Student: The target is a bacterial acyl-CoA thioester hydrolase: MTDTSTDLPGLDDFPARSRDKLRYGDTDRQGHVNNAVFSTLLETGRVELLYPGDGTTMSDEGAAWVIVRIELDLVGEITWPGSVDIGTRVAKVGRSSVTMQQGLFQDGRAVARATTVIVQMDDKTRGSRPLSEELAERFRALQG

The starting minibinder is: MKASPLVLKIRTIDGYRIDVYRVDFDDDDMENSWYFVIIYDKNGNIVSEFMIKGSLDELLKMFL

Predicted structure:
């Protein structure tokens, strides 16, 4: 296991996993997948973590998430046809923020890595809002 | 003195780098802020600098 080494983390190092199928429309005339697809796939992974589809939401009532920082390294090309695996984990739980780390993989090969910081904002005041203790504990359970 | 934190960093396969700094003309509106953008080529030369208004997610999509 080399998850603290100079190598990119493997898909199995991410507790939350998503998979999405590439569309023909994602390719350019040369058969290369548009770079915009990286953003869409990363968003899918974050959204599936935040809204897991069981009727719950990873947010406090009356609050919403705003992205305040993105770091993105594009490290390999995505090819069509095929699918992309998306790994997502919580790296840090702040007072009002969560830092997420993601990796994109095609056929086991890393193609991107990202770090995204999101902040909980109060819907009424539009200011940052501390995470409830319950919400913070739910995010900490997803730390990898 | 005002801080202009680096809020978006993209490195492309071709070796280009895009750095985006938030310029706080409207301190409380994260969805519609001013940003200063620097784009470097693979040799480290600055090939573009400009300001733009929007959200961080919109800027990400623009540069991809």
């Amino acid at each position: 296991m080399t998850d603290t080494s100079t190598d990119l983390p493997g898909l199995d190092d991410f507790p939350a996993r998503s998979r999405d199928k590439l569309r023909y429309g994602d390719t350019d005339r040369q058969g290369h997948v548009n770079n915009a697809v990286f953003s869409t796939l990363l968003e899918t992974g974050r959204v599936e973590l935040l809204y897991p589809g069981d009727g719950t939401t990873m947010s406090d009532e009356g609050a919403a998430w705003v992205i305040v920082r993105i770091e993105l390294d594009l490290v390999g090309e995505i090819t069509w046809p095929g699918s992309v695996d998306i790994g997502t984990r919580v790296a840090k739980v702040g007072r009002s923020s969560v830092t997420m780390q993601q990796g994109l993989f095609q056929d086991g090969r890393a193609v991107a890595r990202a770090t995204t910081v999101i902040v909980q904002m109060d819907d009424k005041t539009r200011g940052s809002r501390p995470l409830s203790e319950e919400l913070a504990e739910r995010f900490r359970a997803l730390q990898g | 003195m005002k801080a202009s934190p680096l809020v978006l960093k993209i490195r492309t396969i071709d070796g280009y780098r895009i750095d985006v700094y938030r310029v706080d003309f409207d301190d409380d509106d994260m969805e519609n802020s001013w940003y200063f953008v620097i784009i470097y080529d693979k040799n480290g030369n600055i090939v573009s600098e400009f300001m733009i208004k929007g959200s961080l997610d919109e800027l990400l999509k623009m540069f991809l």

All structures and effects on binding here are computed, not measured.

What would you expect I10E to do to binding?

Tutor: Probably weaken it. Ile10, in the binder's first strand, rests against target Leu72, while the mutant has no reliable bound pose. A charged glutamate likely suits that hydrophobic neighbour poorly.

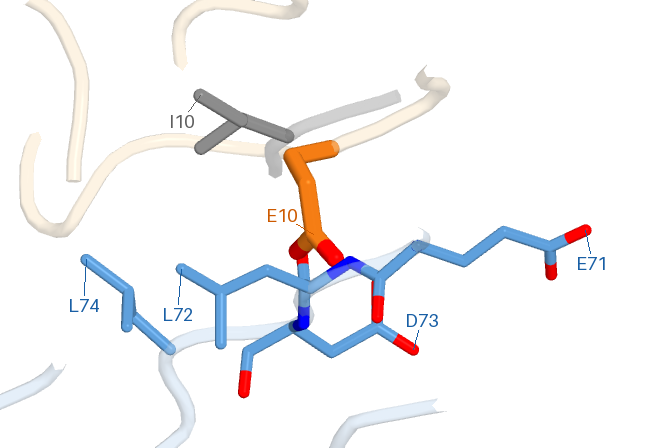
I10E laid onto the earlier pose, with the old side chain gray, the new one orange, and target Glu71 to Leu74 blue. Here and below, any dashes link polar atoms that lie close in one sampled model; the text counts only contacts that most of the models share.

Student: Is L64V likely to gain or lose affinity?

Tutor: Likely to lose it. The binder's terminal Leu64 touches target Asn35, Ser39 and Leu72. With valine the binder's placement becomes uncertain, perhaps because the shorter side chain cannot span those residues.

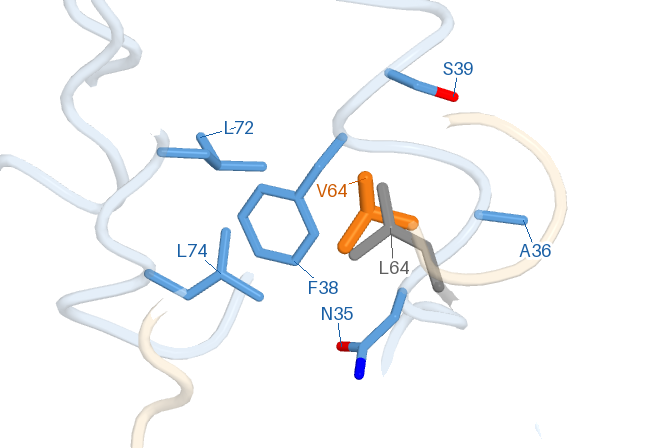
L64V near target Asn35, Ser39 and Leu72.

Student: Does V7S impair binding?

Tutor: Yes, predicted binding is impaired. Binder Val7 makes a backbone hydrogen bond with target Ile70, and the mutant cannot be placed with confidence. Serine has the same backbone groups, but may favor the strand shape less than valine does.

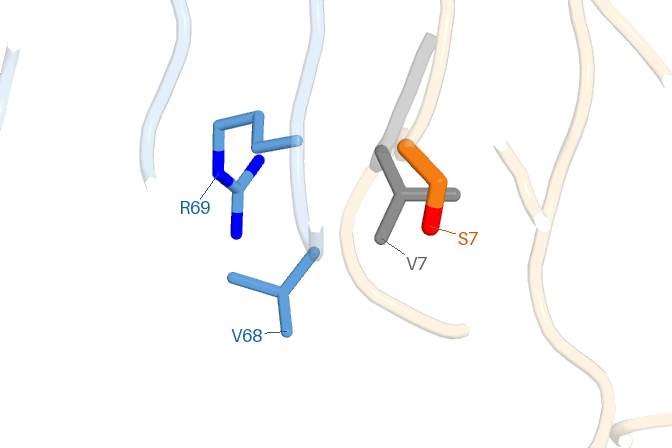
V7S beside target Val68 and Arg69.

Student: Is L8M/T12L enhancing, neutral or detrimental?

Tutor: Enhancing, by prediction, and both edits carry forward. In the binder's first strand, Met8 keeps leucine's contact with target Ile70, while Leu12 settles against target Leu74, which threonine only grazes. Binder Glu31 also gains contact with target Val66. Better hydrophobic packing is plausible, though neither edit can be credited alone.

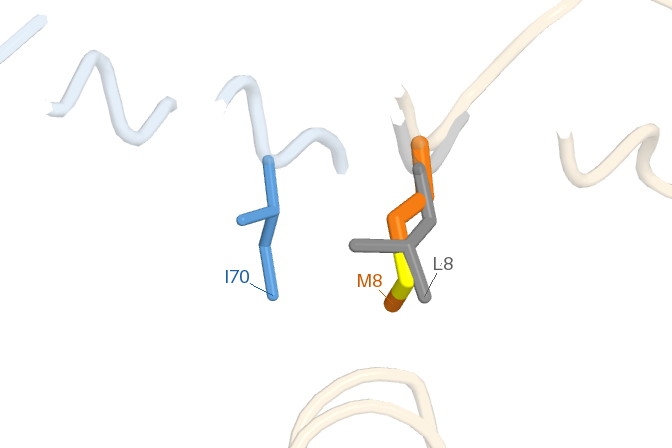
L8M beside target Ile70.

Student: Does I13P/D14N give the target a stronger partner than the best design so far?

Tutor: No, a weaker one is predicted. Ile13, in a binder loop, reaches target Leu74, Gly76 and Glu77, while proline keeps only Leu74. Binder position 14 has no lasting contact either way. The lost packing may matter, even though binder Met30 gains target Val119.

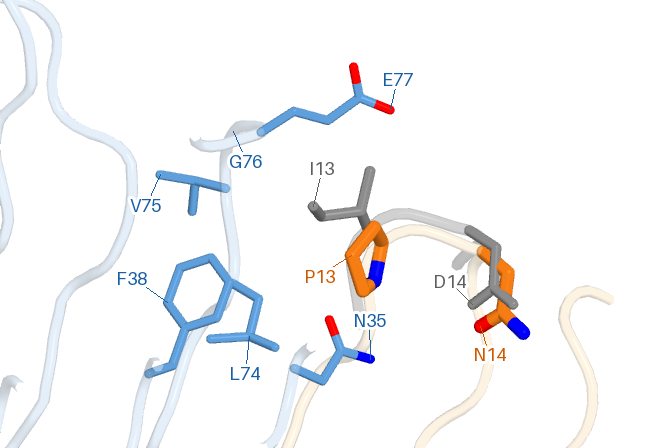
I13P/D14N near target Leu74, Gly76 and Glu77.

Student: What should E31Y do to binding?

Tutor: Probably strengthen it, so it is kept. This binder loop position trades contact with target Val66 for contact with target Arg126. Aromatic rings often lie favorably against arginine, which may explain the gain.

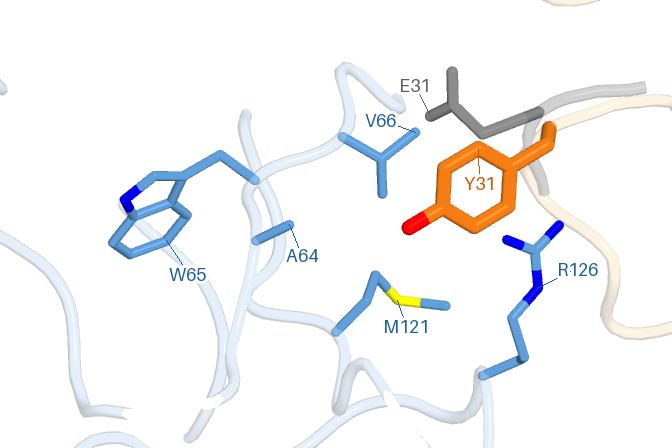
E31Y near target Val66, Met121 and Arg126.

Student: Would L56S gain or lose affinity?

Tutor: It is likely to lose a great deal. Leu56, in the binder's helix, lies against target Ile67, Val68 and Arg69, whereas serine holds no steady contact. Binder Leu60 also loses target Ile70. Binder Asp57 no longer sits near the like charge of target Glu43, but that apparently cannot offset losing a hydrophobic anchor.

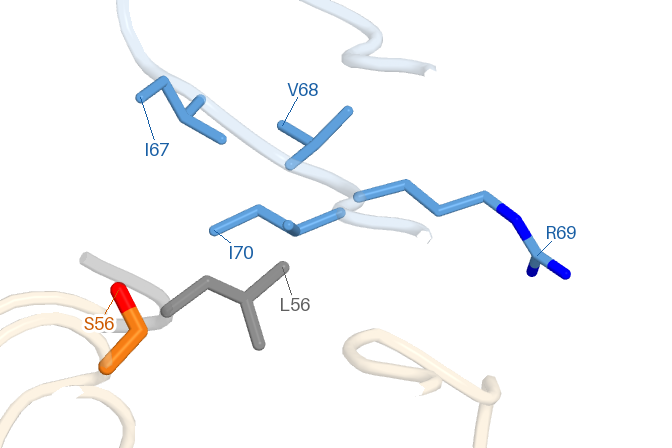
L56S beside target Ile67 to Ile70.

Student: Does M8F/M30W impair binding?

Tutor: Yes, modelled binding suffers. Binder Phe8 still meets target Ile70. In the binder's loop, Met30 touches target Val68 and Met121, while tryptophan touches Val66 and Val68. Binder Lys9 also loses target Glu71. Either ring could fit poorly, and this mutant cannot separate them.

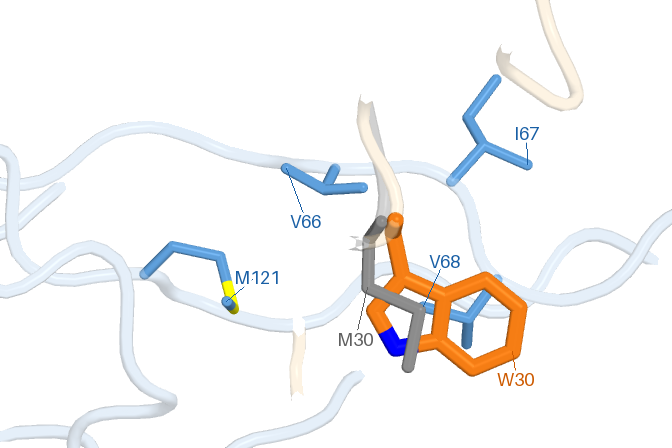
M30W near target Val66, Val68 and Met121.

Student: How would you classify L6F/L60H?

Tutor: As predicted to be detrimental. Binder loop position 6 swaps a backbone hydrogen bond to target Arg69 for packing against Arg69 and Glu71. In the binder's helix, His60 keeps target Ile70 and hydrogen-bonds to target Ser39, which leucine simply touches. Binder Tyr31 and Asp57 gain target Met121 and Ile67 respectively, while binder Lys9 loses target Glu71. The new contacts seemingly do not repay the losses.

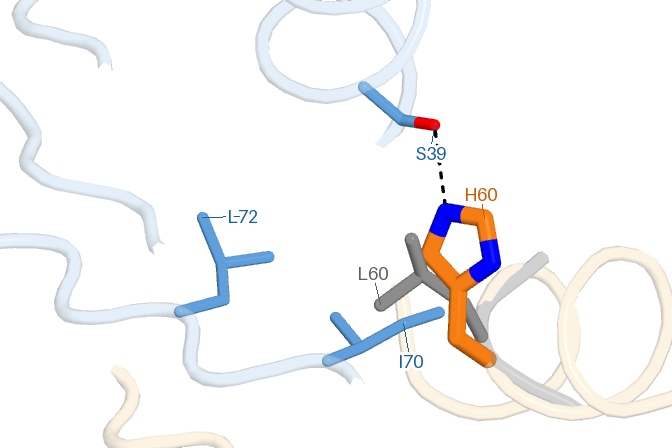
L60H near target Ser39, Ile70 and Leu72.

Student: Does K9L make a stronger partner?

Tutor: No, a weaker one is expected. The binder strand keeps its backbone hydrogen bonds to target Ile70 and Leu72, but loses contact with target Glu71. A long, positive lysine probably suits that acidic neighbour better.

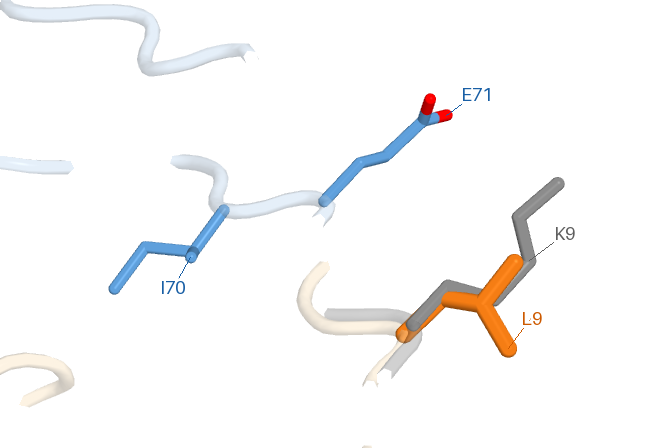
K9L beside target Ile70 and Glu71.

Student: What would you expect from D28T?

Tutor: Probably weaker binding. Neither side chain in this binder loop steadily touches the target. Binder Tyr31 gains target Met121, and binder Leu64 gains a backbone hydrogen bond with target Ala36, so the contacts do not explain the decline.

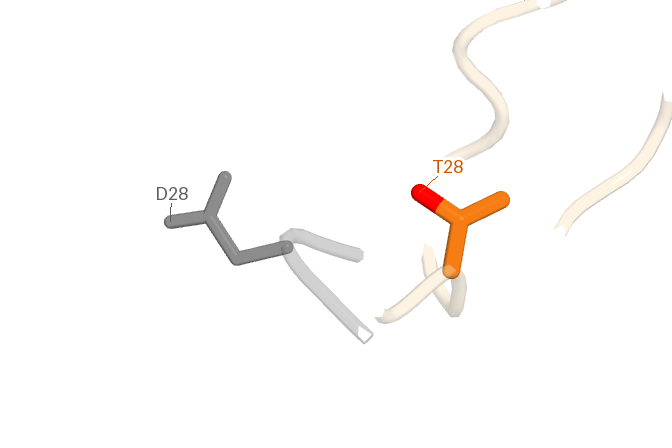
D28T, with the old binder laid onto the new pose and no target residue close enough to draw.

Student: Is N32Y likely to gain or lose affinity?

Tutor: Likely to gain, and it joins the best design so far. Binder position 32 has no stable target contact before or after. However, binder Met30 gains target Val119, Gly127 and Ser128, while binder Tyr31 loses target Arg126. The benefit may be indirect, through a repositioned loop.

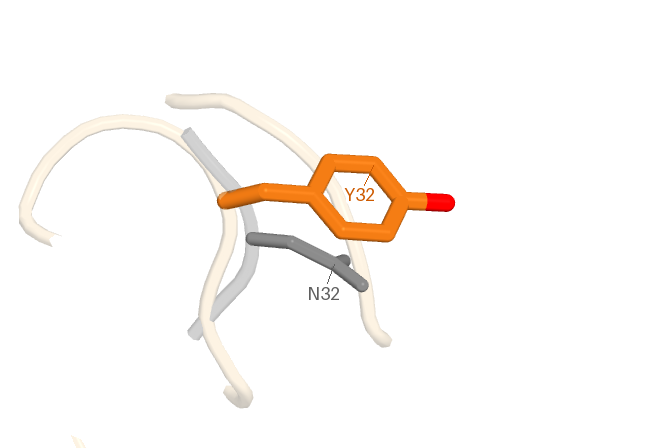
N32Y, with no target residue close enough to draw.

Student: Does M51R impair binding?

Tutor: No, predicted binding stays about the same, and the edit is not kept. In the binder's fourth strand, neither methionine nor arginine engages the target, which may explain the tolerance.

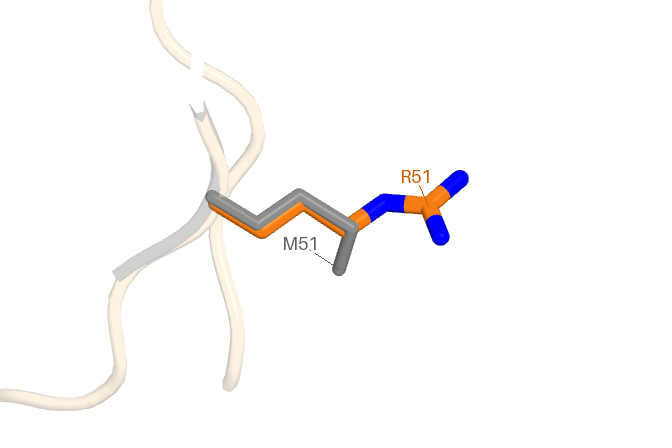
M51R, with no target residue near enough to show.

Student: Is V7W/D29Y enhancing, neutral or detrimental?

Tutor: Strongly detrimental in the prediction. Binder Val7 pairs with the backbone of target Ile70, and binder loop residue Asp29 forms a salt bridge with target Arg126. The mutant has no dependable pose. Bulk on the strand, loss of the charge, or both could be responsible.

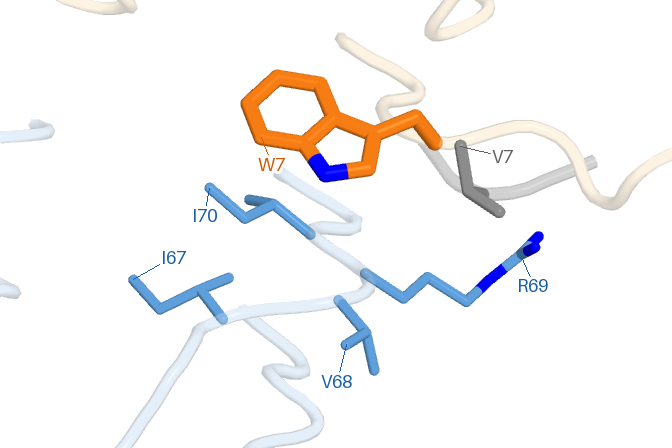
V7W beside target Ile67 to Ile70.

Student: Would R11Q/L56F give the target a stronger partner?

Tutor: No, a far weaker one is predicted. Binder Gln11 keeps the strand's backbone bonds to target Leu72 and Leu74 and still touches Asp73, but loses arginine's salt bridge to it. Binder Phe56 adds target Arg69 and Ile70 to leucine's Ile67 and Val68, while binder Met30 loses target Val119, Gly127 and Ser128. The missing charge may be costly, or the larger ring may shift the binder.

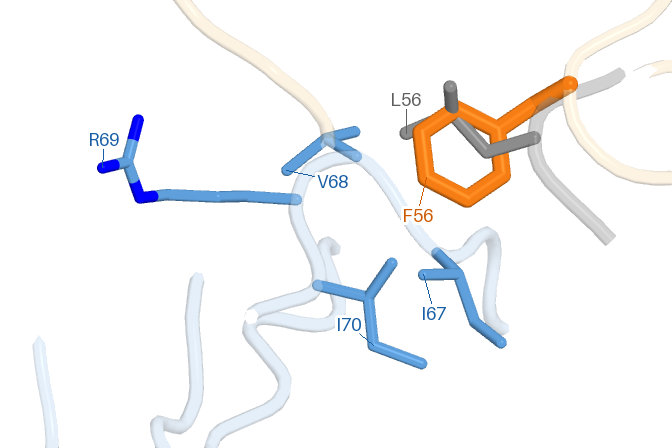
L56F beside target Ile67 to Ile70.

Student: What would M8F alone do to binding?

Tutor: Probably weaken it greatly. Both side chains on the binder strand touch target Ile70, so the contacts offer no explanation. A rigid ring may fit less well than flexible methionine.

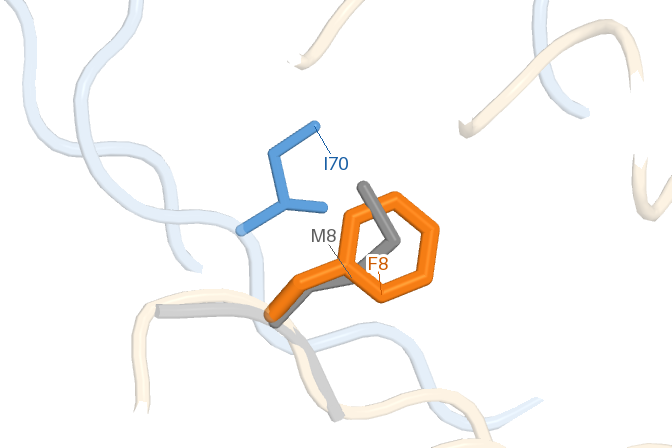
M8F beside target Ile70.

Student: Which design is best overall?

Tutor: The one carrying L8M/T12L/E31Y/N32Y, with a confidently modelled interface and far better predicted binding than the start: MKASPLVMKIRLIDGYRIDVYRVDFDDDDMYYSWYFVIIYDKNGNIVSEFMIKGSLDELLKMFL

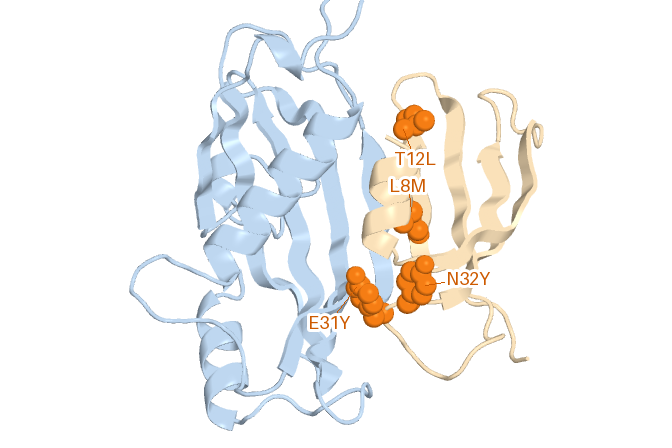
The final complex, with the target pale blue, the binder pale orange, and side chains that differ from the start as orange spheres.

Student: What does this target want from a binder?

Tutor: The predictions favor a strand whose backbone, at binder positions 7, 9 and 11, pairs with target Ile70, Leu72 and Leu74. Nonaromatic hydrophobic side chains cover those same residues, as binder Met8, Ile10, Leu12 and Ile13 do. Binder Arg11 complements target Asp73, and lysine is preferred to leucine at position 9, although its contact with target Glu71 is absent from the final model.

They also favor leucines at binder positions 56, 60 and 64, against the target's strand and neighbouring helix. In the binder's loop, Asp29 pairs with target Arg126, Met30 nestles against target Val119 and Met121, and tyrosines are preferred at 31 and 32.

In the binder, they argue against charge at 10, serine at 7 or 56, shortening Leu64, phenylalanine at 8, and threonine at 28. Extra contacts alone are a poor guide, since several mutants gain some and still lose predicted affinity.